Scientist: The target is quinol monooxygenase YgiN from Microbacteriaceae.

Target sequence: MAHAAIVEFRLDPARLDEAESVFDEMLETTRAFEGCERLDWFVDRDDPACWTLYEEWSSWEAEQAYRDYRSSEGAVPALGALLAGPPRLVRLESVRR

Starting minibinder: SKEEEDRRKNAYLLEVGQSAIRFIRKSLYDPSKIKFSITLAKIVIKNIEKIDEVSPEAQKVYEELQKLLEKLEELKKENQ

The two are predicted to dock like this:
């Protein structure tokens, strides 16, 4: 079974074009990261400043290694300046199939 | 199975690698993109190297990324 995660971002609504450029670059390395098996990028249908990433990882160890990367050598400082609040990371377990 | 896992890895990394090649080629002579492009190329190369049975298509992507990485390293020196 896939190890799924959702990351919810609240962006500065005045800087969405800039945020899109930052995400385009950042997500290239996310999709390429060891253990990443799927990455979808969504916008909230009712709020264009709220973006969601749906991710699937080969293991929780791979997912954690990715988060560690983003907290260290893979940090994206430009992203922090574009956020209107902290991102929400939700790691998911299947209840039923 | 191991064969199914390798097929999925080959298909996924082929798509990711092709996207990386397109990004790097578009950004090759933009000094602000060199460091990012190097990081991206290295990540994809490293992950393809972990596949036991690399497909011919993924092998071509791997070789192209190696060439691009070499060029990017040269450009990085010139910009320092």
């Amino acid at each position: 079974m896939a190890h799924a995660a959702i990351v919810e971002f609240r962006l500065d609504p005045a800087r969405l074009d800039e945020a899109e450029s930052v995400f385009d670059e950042m997500l290239e390395t996310t999709r390429a990261f060891e253990g990443c098996e799927r990455l979808d990028w969504f916008v909230d249908r009712d709020d264009p400043a709220c973006w969601t990433l749906y991710e699937e990882w080969s293991s929780w160890e791979a997912e954690q290694a990715y988060r560690d990367y983003r907290s260290s050598e893979g940090a994206v400082p430009a992203l922090g300046a574009l956020l209107a609040g902290p991102p929400r990371l939700v790691r998911l377990e299947s209840v039923r199939r | 199975s191991k064969e199914e896992e390798d097929r999925r890895k080959n298909a996924y990394l082929l798509e990711v690698g092709q996207s990386a090649i397109r990004f790097i080629r578009k950004s090759l002579y933009d000094p602000s993109k060199i460091k990012f492009s190097i990081t991206l190329a290295k990540i994809v190369i490293k992950n393809i190297e972990k596949i036991d049975e690399v497909s011919p298509e993924a092998q071509k992507v791997y070789e192209e990324l190696q060439k691009l990485l070499e060029k990017l390293e040269e450009l990085k020196k010139e910009n320092q």

Colleague: Every structure and every effect on binding here is a computer prediction, not a measurement.

Scientist: What does Phe36→Asn do? The phenylalanine, on the binder's second helix, rests against the target's Glu25 and Thr29.

Colleague: It is predicted to weaken binding greatly, so the starting design remains the parent, the best design so far, on which each variant is built. No reliable bound arrangement emerges. A small polar amide probably cannot cover the target helix as the ring does.

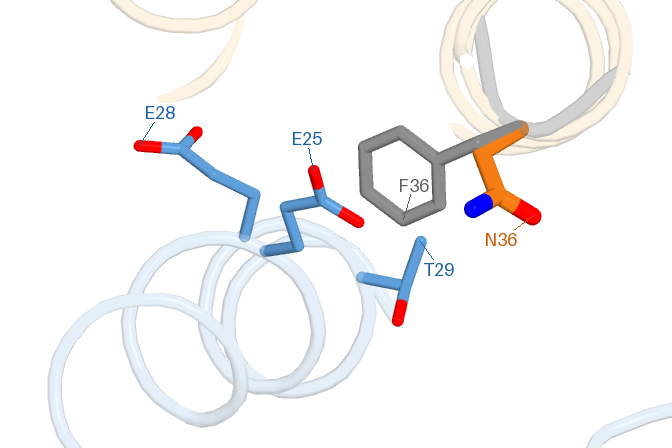
Phe36→Asn overlaid on the parent's pose, with the old side chain gray, the new one orange, and target Glu25, Glu28 and Thr29 blue. Each close-up shows one of several predicted models, with close polar atoms joined by dashes; the text counts only contacts that most of the models share.

Scientist: On the first helix, Tyr12 hydrogen-bonds to the backbone of target Arg31 and touches Arg31, Cys36 and Glu37. What about Tyr12→Asp?

Colleague: The modelled interaction gets weaker, and the mutation is dropped. The binder's placement becomes uncertain, but aspartate is likely too short to supply either tyrosine's hydrogen bond or its packing.

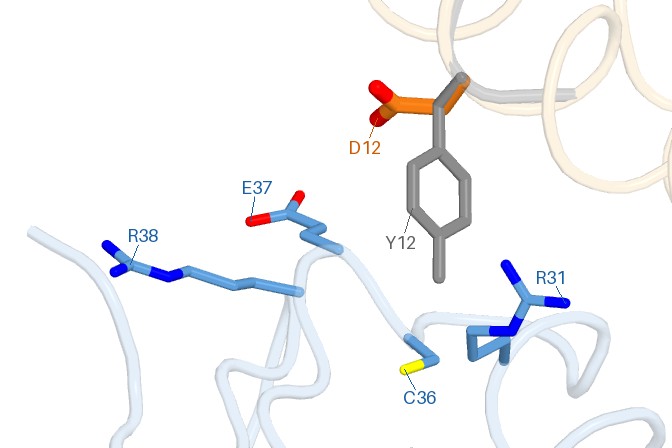
Tyr12→Asp overlaid on the parent's pose, beside target Arg31, Cys36, Glu37 and Arg38.

Scientist: And Leu40→Val? That leucine, on the second helix, lies against target Glu28 and Thr29.

Colleague: Predicted binding weakens sharply, with no dependable pose, so leucine stays. Valine is also hydrophobic, but it is shorter and less comfortable in a helix, and it may fail to reach the target.

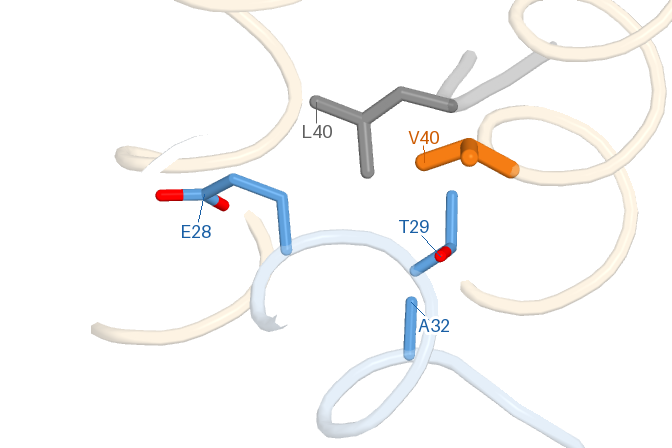
Leu40→Val with target Glu28, Thr29 and Ala32.

Scientist: One turn along, Val44 only grazes target Ala32. How does Val44→Leu fare?

Colleague: It is predicted to strengthen binding, and this variant becomes the parent. Leu44 now sits properly against Ala32. Its extra length probably closes a gap beside the alanine's small methyl group.

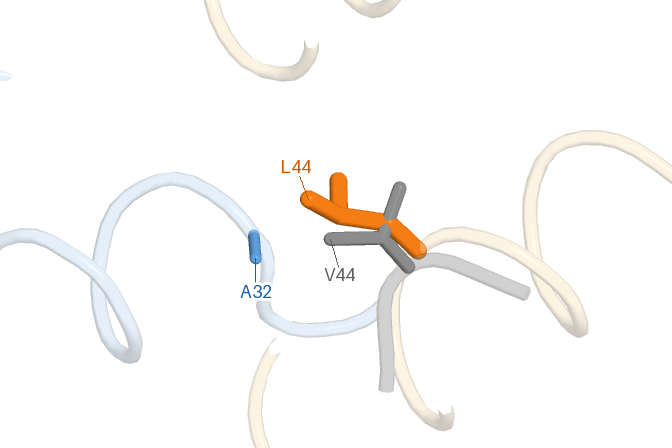
Val44→Leu beside target Ala32.

Scientist: What happens with Tyr12→Asn, replacing the ring that contacts target Arg31, Cys36 and Glu37?

Colleague: The modelled interaction gets much weaker, and tyrosine is retained. There is no trustworthy pose to inspect. Since neutral asparagine loses as well as aspartate, the missing ring and reach seem a better explanation than charge.

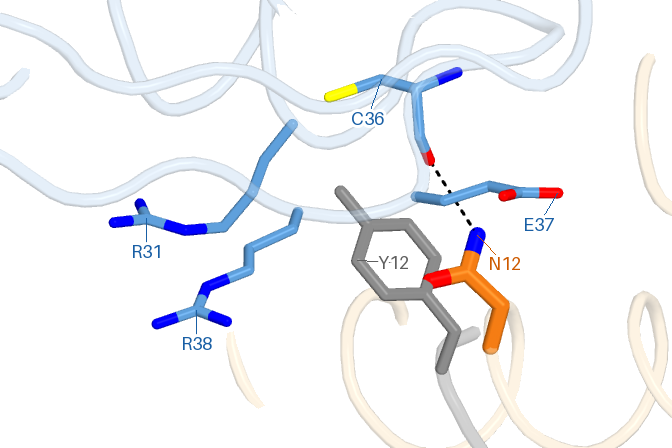
Tyr12→Asn with target Arg31, Cys36, Glu37 and Arg38.

Scientist: Ile43, on the second helix, touches target Ala32. What does Ile43→Val do?

Colleague: It is predicted to weaken binding by a wide margin, so the parent stands. The binder can no longer be placed with confidence, which leaves no contacts to explain why removing a single carbon costs so much.

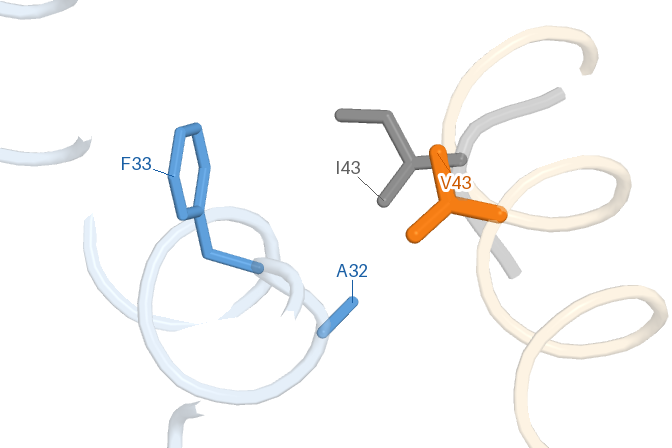
Ile43→Val near target Ala32 and Phe33.

Scientist: How about Phe23→Lys? This first-helix ring leans on target Glu25 and Glu28.

Colleague: The modelled interaction gets much stronger, making this the new parent. Lys23 forms a salt bridge with target Asp24 and still lies along Glu28, which the binder's Phe36 now touches too. A flexible, positive side chain plausibly suits this acidic patch better than a ring does.

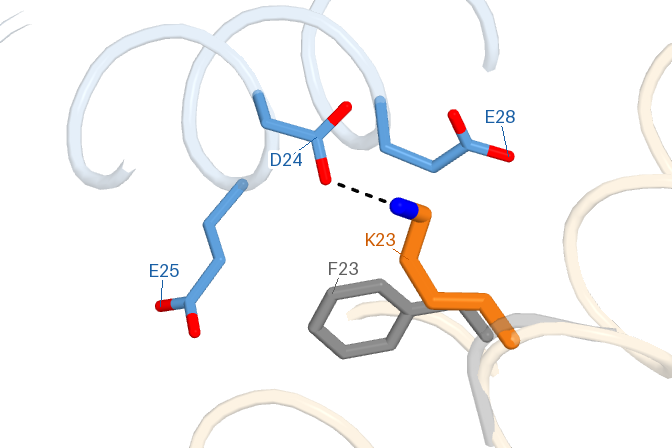
Phe23→Lys with target Asp24, Glu25 and Glu28.

Scientist: And Ile43→Ala, where the isoleucine meets target Ala32?

Colleague: Binding is predicted to weaken, so isoleucine remains. Ala43 still touches Ala32, but elsewhere the binder's Val16, Phe36 and Asn47 lose their packing against target Ala32, Glu28 and Glu34, respectively. The smaller side chain may let the helices settle differently.

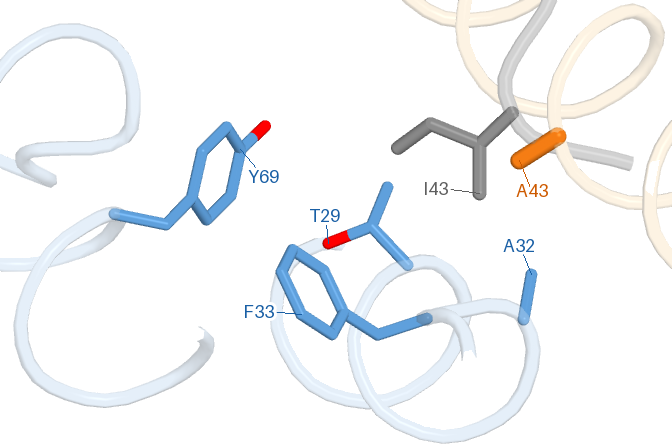
Ile43→Ala among target Thr29, Ala32, Phe33 and Tyr69.

Scientist: Lys23 pairs with target Asp24 and lies along Glu28. What comes of Lys23→Tyr?

Colleague: A much weaker modelled interaction, so lysine is kept. Tyrosine touches and hydrogen-bonds to target Glu25, but the salt bridge disappears, as does the contact between binder Phe36 and target Glu28. Like phenylalanine, it lacks the positive charge this patch seems to prefer.

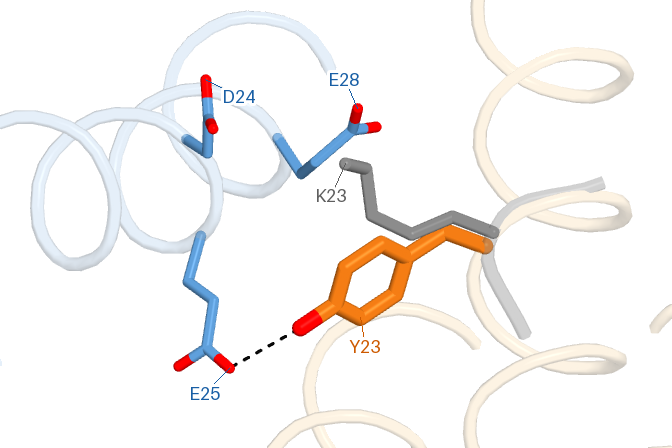
Lys23→Tyr with target Asp24, Glu25 and Glu28.

Scientist: What about Glu15→Asp, on the first helix? The glutamate has no lasting contact with the target.

Colleague: Predicted binding is essentially unchanged, and the parent keeps Glu15. Aspartate makes no stable contact either, so this swap between acids probably goes unfelt at the interface.

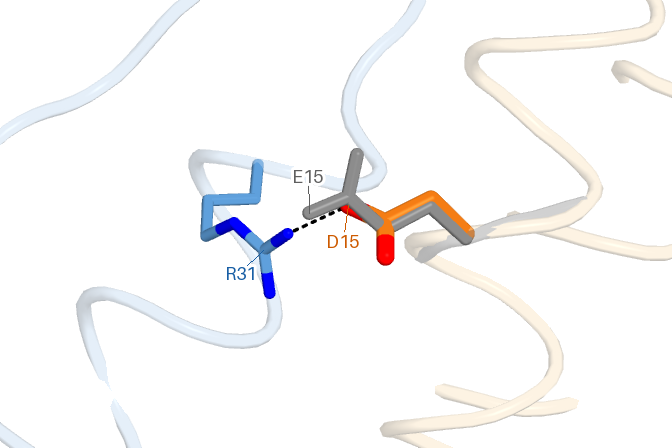
Glu15→Asp with target Arg31.

Scientist: How does Ile43→Pro turn out, at that contact with target Ala32?

Colleague: The modelled interaction stays about level, and proline is not adopted. Pro43 touches target Ala32 and Phe33. Binder Tyr12 and Thr39 gain contacts with target Arg38 and Thr29, respectively, and Asn47 bonds to the target's Phe33 backbone. Meanwhile, binder Val16 leaves Ala32, and the salt bridges from Lys23 and Lys33 to target Asp24 and Glu25 break. Proline often bends a helix, so it may shift the fit, with gains offsetting losses.

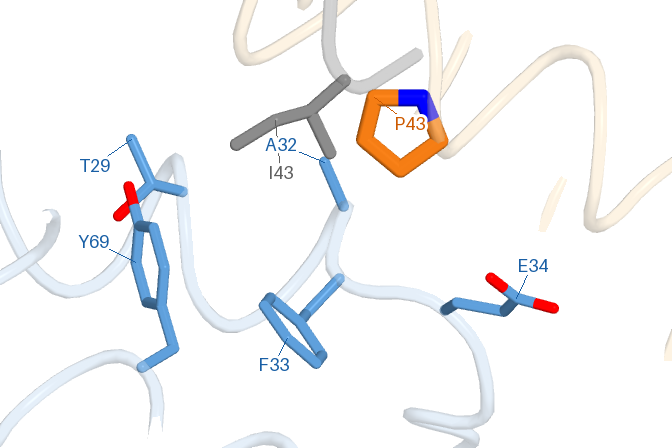
Ile43→Pro among target Thr29, Ala32, Phe33, Glu34 and Tyr69.

Scientist: The parent's Phe36 covers target Glu25, Glu28 and Thr29. What does Phe36→Ile do?

Colleague: It is predicted to weaken binding severely and is discarded. Isoleucine reaches only Glu25, and binder Lys23 loses its bridge to target Asp24. Taken with the asparagine variant, this suggests that the ring's breadth matters and hydrophobicity alone is not enough.

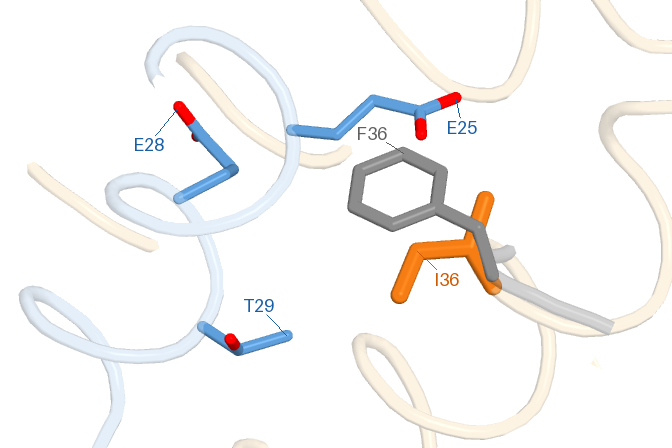
Phe36→Ile with target Glu25, Glu28 and Thr29.

Scientist: On the second helix, Asn47 hydrogen-bonds to the backbone of target Ala32 and touches Glu34. What about Asn47→Arg?

Colleague: The modelled interaction gets stronger, and Arg47 joins the parent. It hydrogen-bonds to the target backbone at Arg31, Ala32, Phe33 and Cys36 while lying against Phe33 and Glu34. Binder Ile43 also picks up Phe33. Arginine's long reach and multiple donors probably suit the carbonyls exposed where the target helix turns into a loop. That apparently outweighs losing a salt bridge from binder Arg8 to target Glu37, and the contacts of Phe36 and Leu40 with target Thr29.

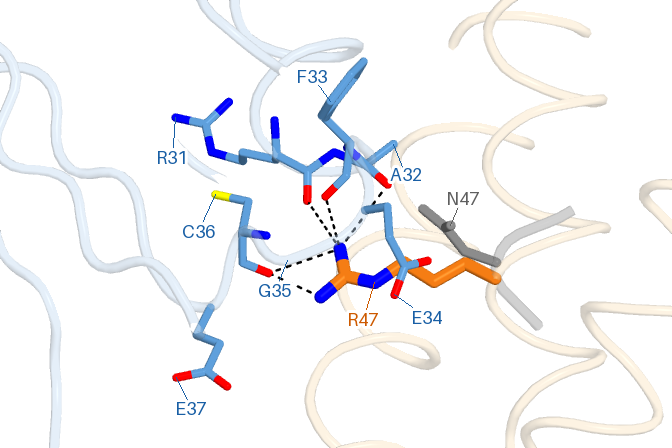
Asn47→Arg beside the target stretch from Arg31 to Glu37.

Scientist: And Lys23→Ser, at the lysine that contacts target Asp24 and Glu28?

Colleague: That is predicted to weaken binding, so Lys23 stays. Serine hydrogen-bonds to Glu28, but the binder's Ser19 and Ala20 backbone lose their own bonds to it, and the Asp24 bridge is gone. Length and charge again seem useful here.

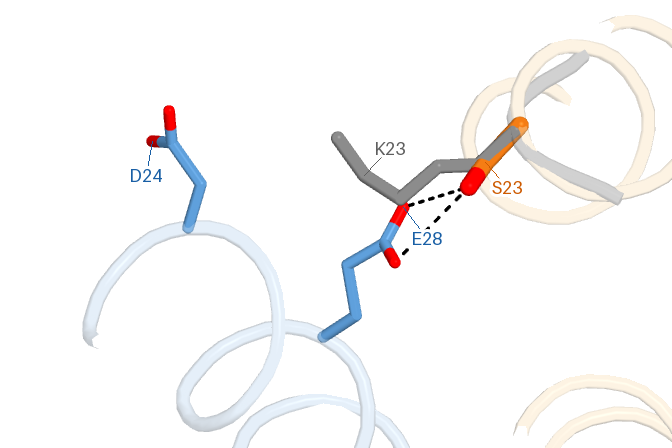
Lys23→Ser with target Asp24 and Glu28.

Scientist: Val16, on the first helix, nestles against target Arg31 and Ala32. How does Val16→Tyr compare?

Colleague: The modelled interaction weakens, and valine is kept. Tyr16 touches only Arg31. Binder Phe36, Leu40 and Ile43 gain contact with target Thr29, but Ser19 and Ala20 lose their bonds to target Glu28, and Lys23 its bridge to Asp24. The bulky ring may tip the binder away from those polar partners.

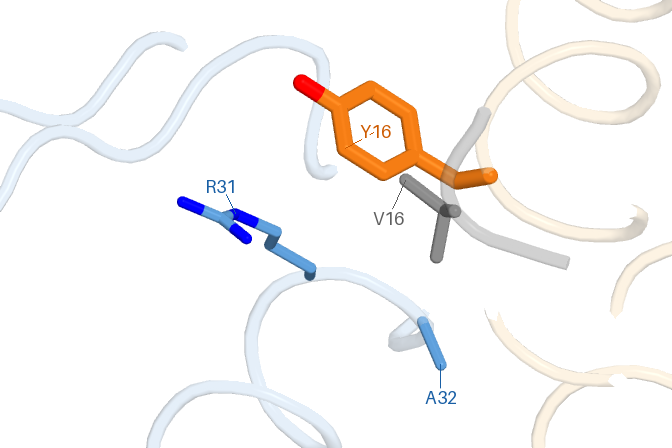
Val16→Tyr beside target Arg31 and Ala32.

Scientist: What does Leu40→Gly do? In this parent, the leucine rests on target Glu28.

Colleague: Predicted binding becomes far weaker, with no convincing docked arrangement, so the parent is unchanged. Glycine removes the side chain and tends to loosen helices. As with valine, poorer reach or helix stability could be responsible.

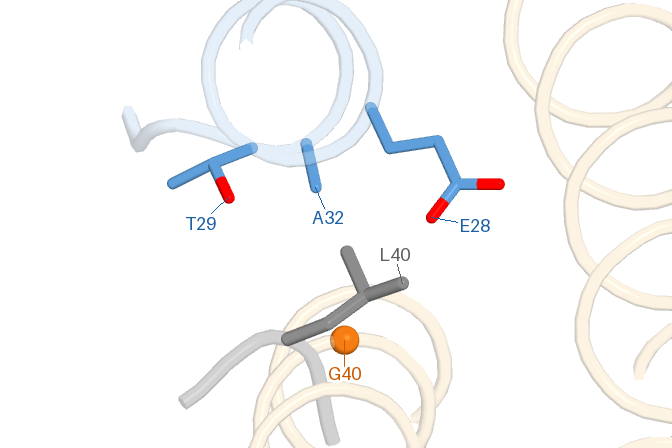
Leu40→Gly with target Glu28, Thr29 and Ala32.

Scientist: Further along the second helix, Lys50 forms a salt bridge with target Glu34. What about Lys50→Tyr?

Colleague: It is predicted to weaken binding and is not carried forward. Tyrosine finds no steady partner on the target, so the likely cost is a charge pair lost with nothing in return.

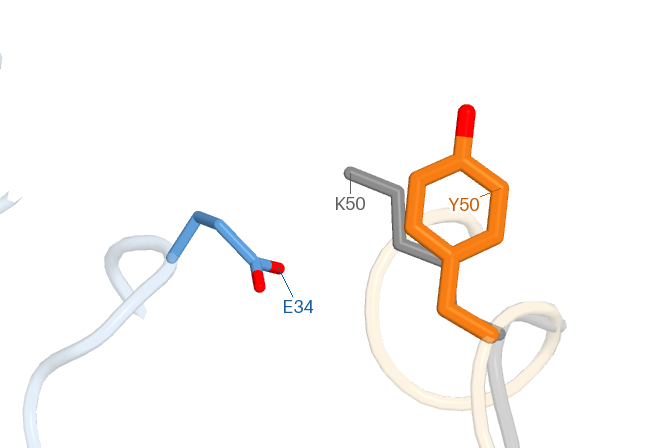
Lys50→Tyr with target Glu34.

Scientist: Ile43 now touches target Ala32 and Phe33. What happens with Ile43→Met?

Colleague: The modelled interaction gets stronger, and this variant takes over as parent. Met43 reaches target Thr29 and Tyr69 as well as Ala32 and Phe33. Binder Phe36 and Leu40 regain Thr29, and Lys50 settles against target Glu34, although Val16's contact and Arg47's hydrogen bond with Ala32 are lost. A flexible, unbranched chain probably fits this hollow better. Size alone cannot be the explanation, since proline holds level where valine does not.

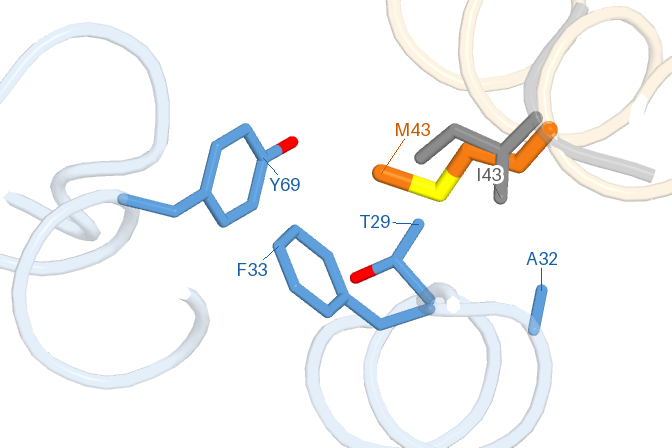
Ile43→Met among target Thr29, Ala32, Phe33 and Tyr69.

Scientist: And Arg47→Thr? The arginine bonds to the target backbone at Arg31, Phe33 and Cys36, and lies against Phe33 and Glu34.

Colleague: Binding is predicted to weaken, so arginine remains. Threonine bonds only to the backbone of target Ala32, much as asparagine does. Both appear too short to span the loop.

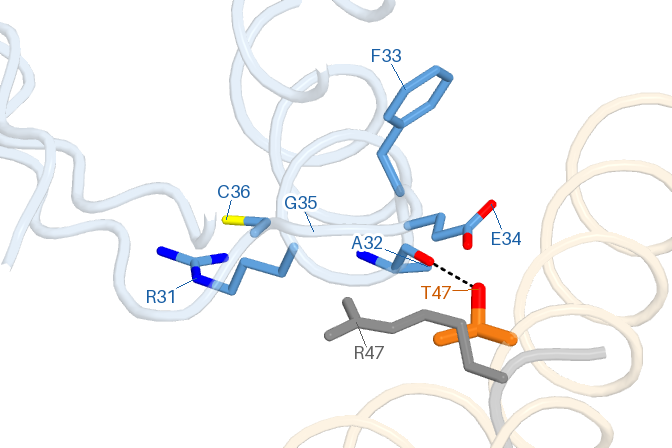
Arg47→Thr beside the target stretch from Arg31 to Cys36.

Scientist: Which design comes out best overall?

Colleague: The one carrying Phe23→Lys, Ile43→Met, Val44→Leu and Asn47→Arg. It is predicted to bind much more strongly than the starting design, and its interface is modelled with confidence.

Its sequence: SKEEEDRRKNAYLLEVGQSAIRKIRKSLYDPSKIKFSITLAKMLIKRIEKIDEVSPEAQKVYEELQKLLEKLEELKKENQ

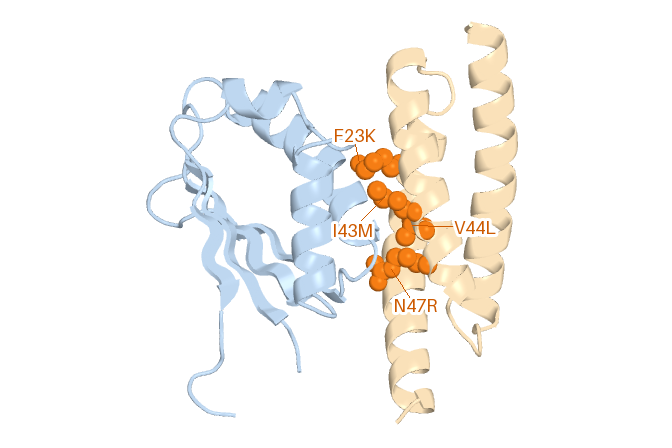
The final complex, with the target pale blue, the binder pale orange, and side chains that differ from the start as orange spheres.

Scientist: So what does this target want from a binder?

Colleague: The predictions favor a hydrophobic strip laid along the target helix: a broad ring at binder position 36, leucines at 40 and 44, and methionine at 43 reaching toward target Phe33 and Tyr69. On the binder's other helix, they favor tyrosine at 12 and a compact valine at 16, both beside target Arg31.

Around that core, they favor long, positive side chains. Lysines at 23, 33 and 50 pair with target Asp24, Glu25 and Glu34, respectively, while arginine at 47 hydrogen-bonds to the backbone where the target helix ends. Binder Ser19 and the Ala20 backbone hold target Glu28, though neither they nor Lys33 are tested by mutation.

The changes to avoid, on these predictions, are shrinking positions 12, 36, 40 or 47, putting valine or alanine at 43, crowding 16 with a ring, and trading the lysines at 23 or 50 for neutral side chains.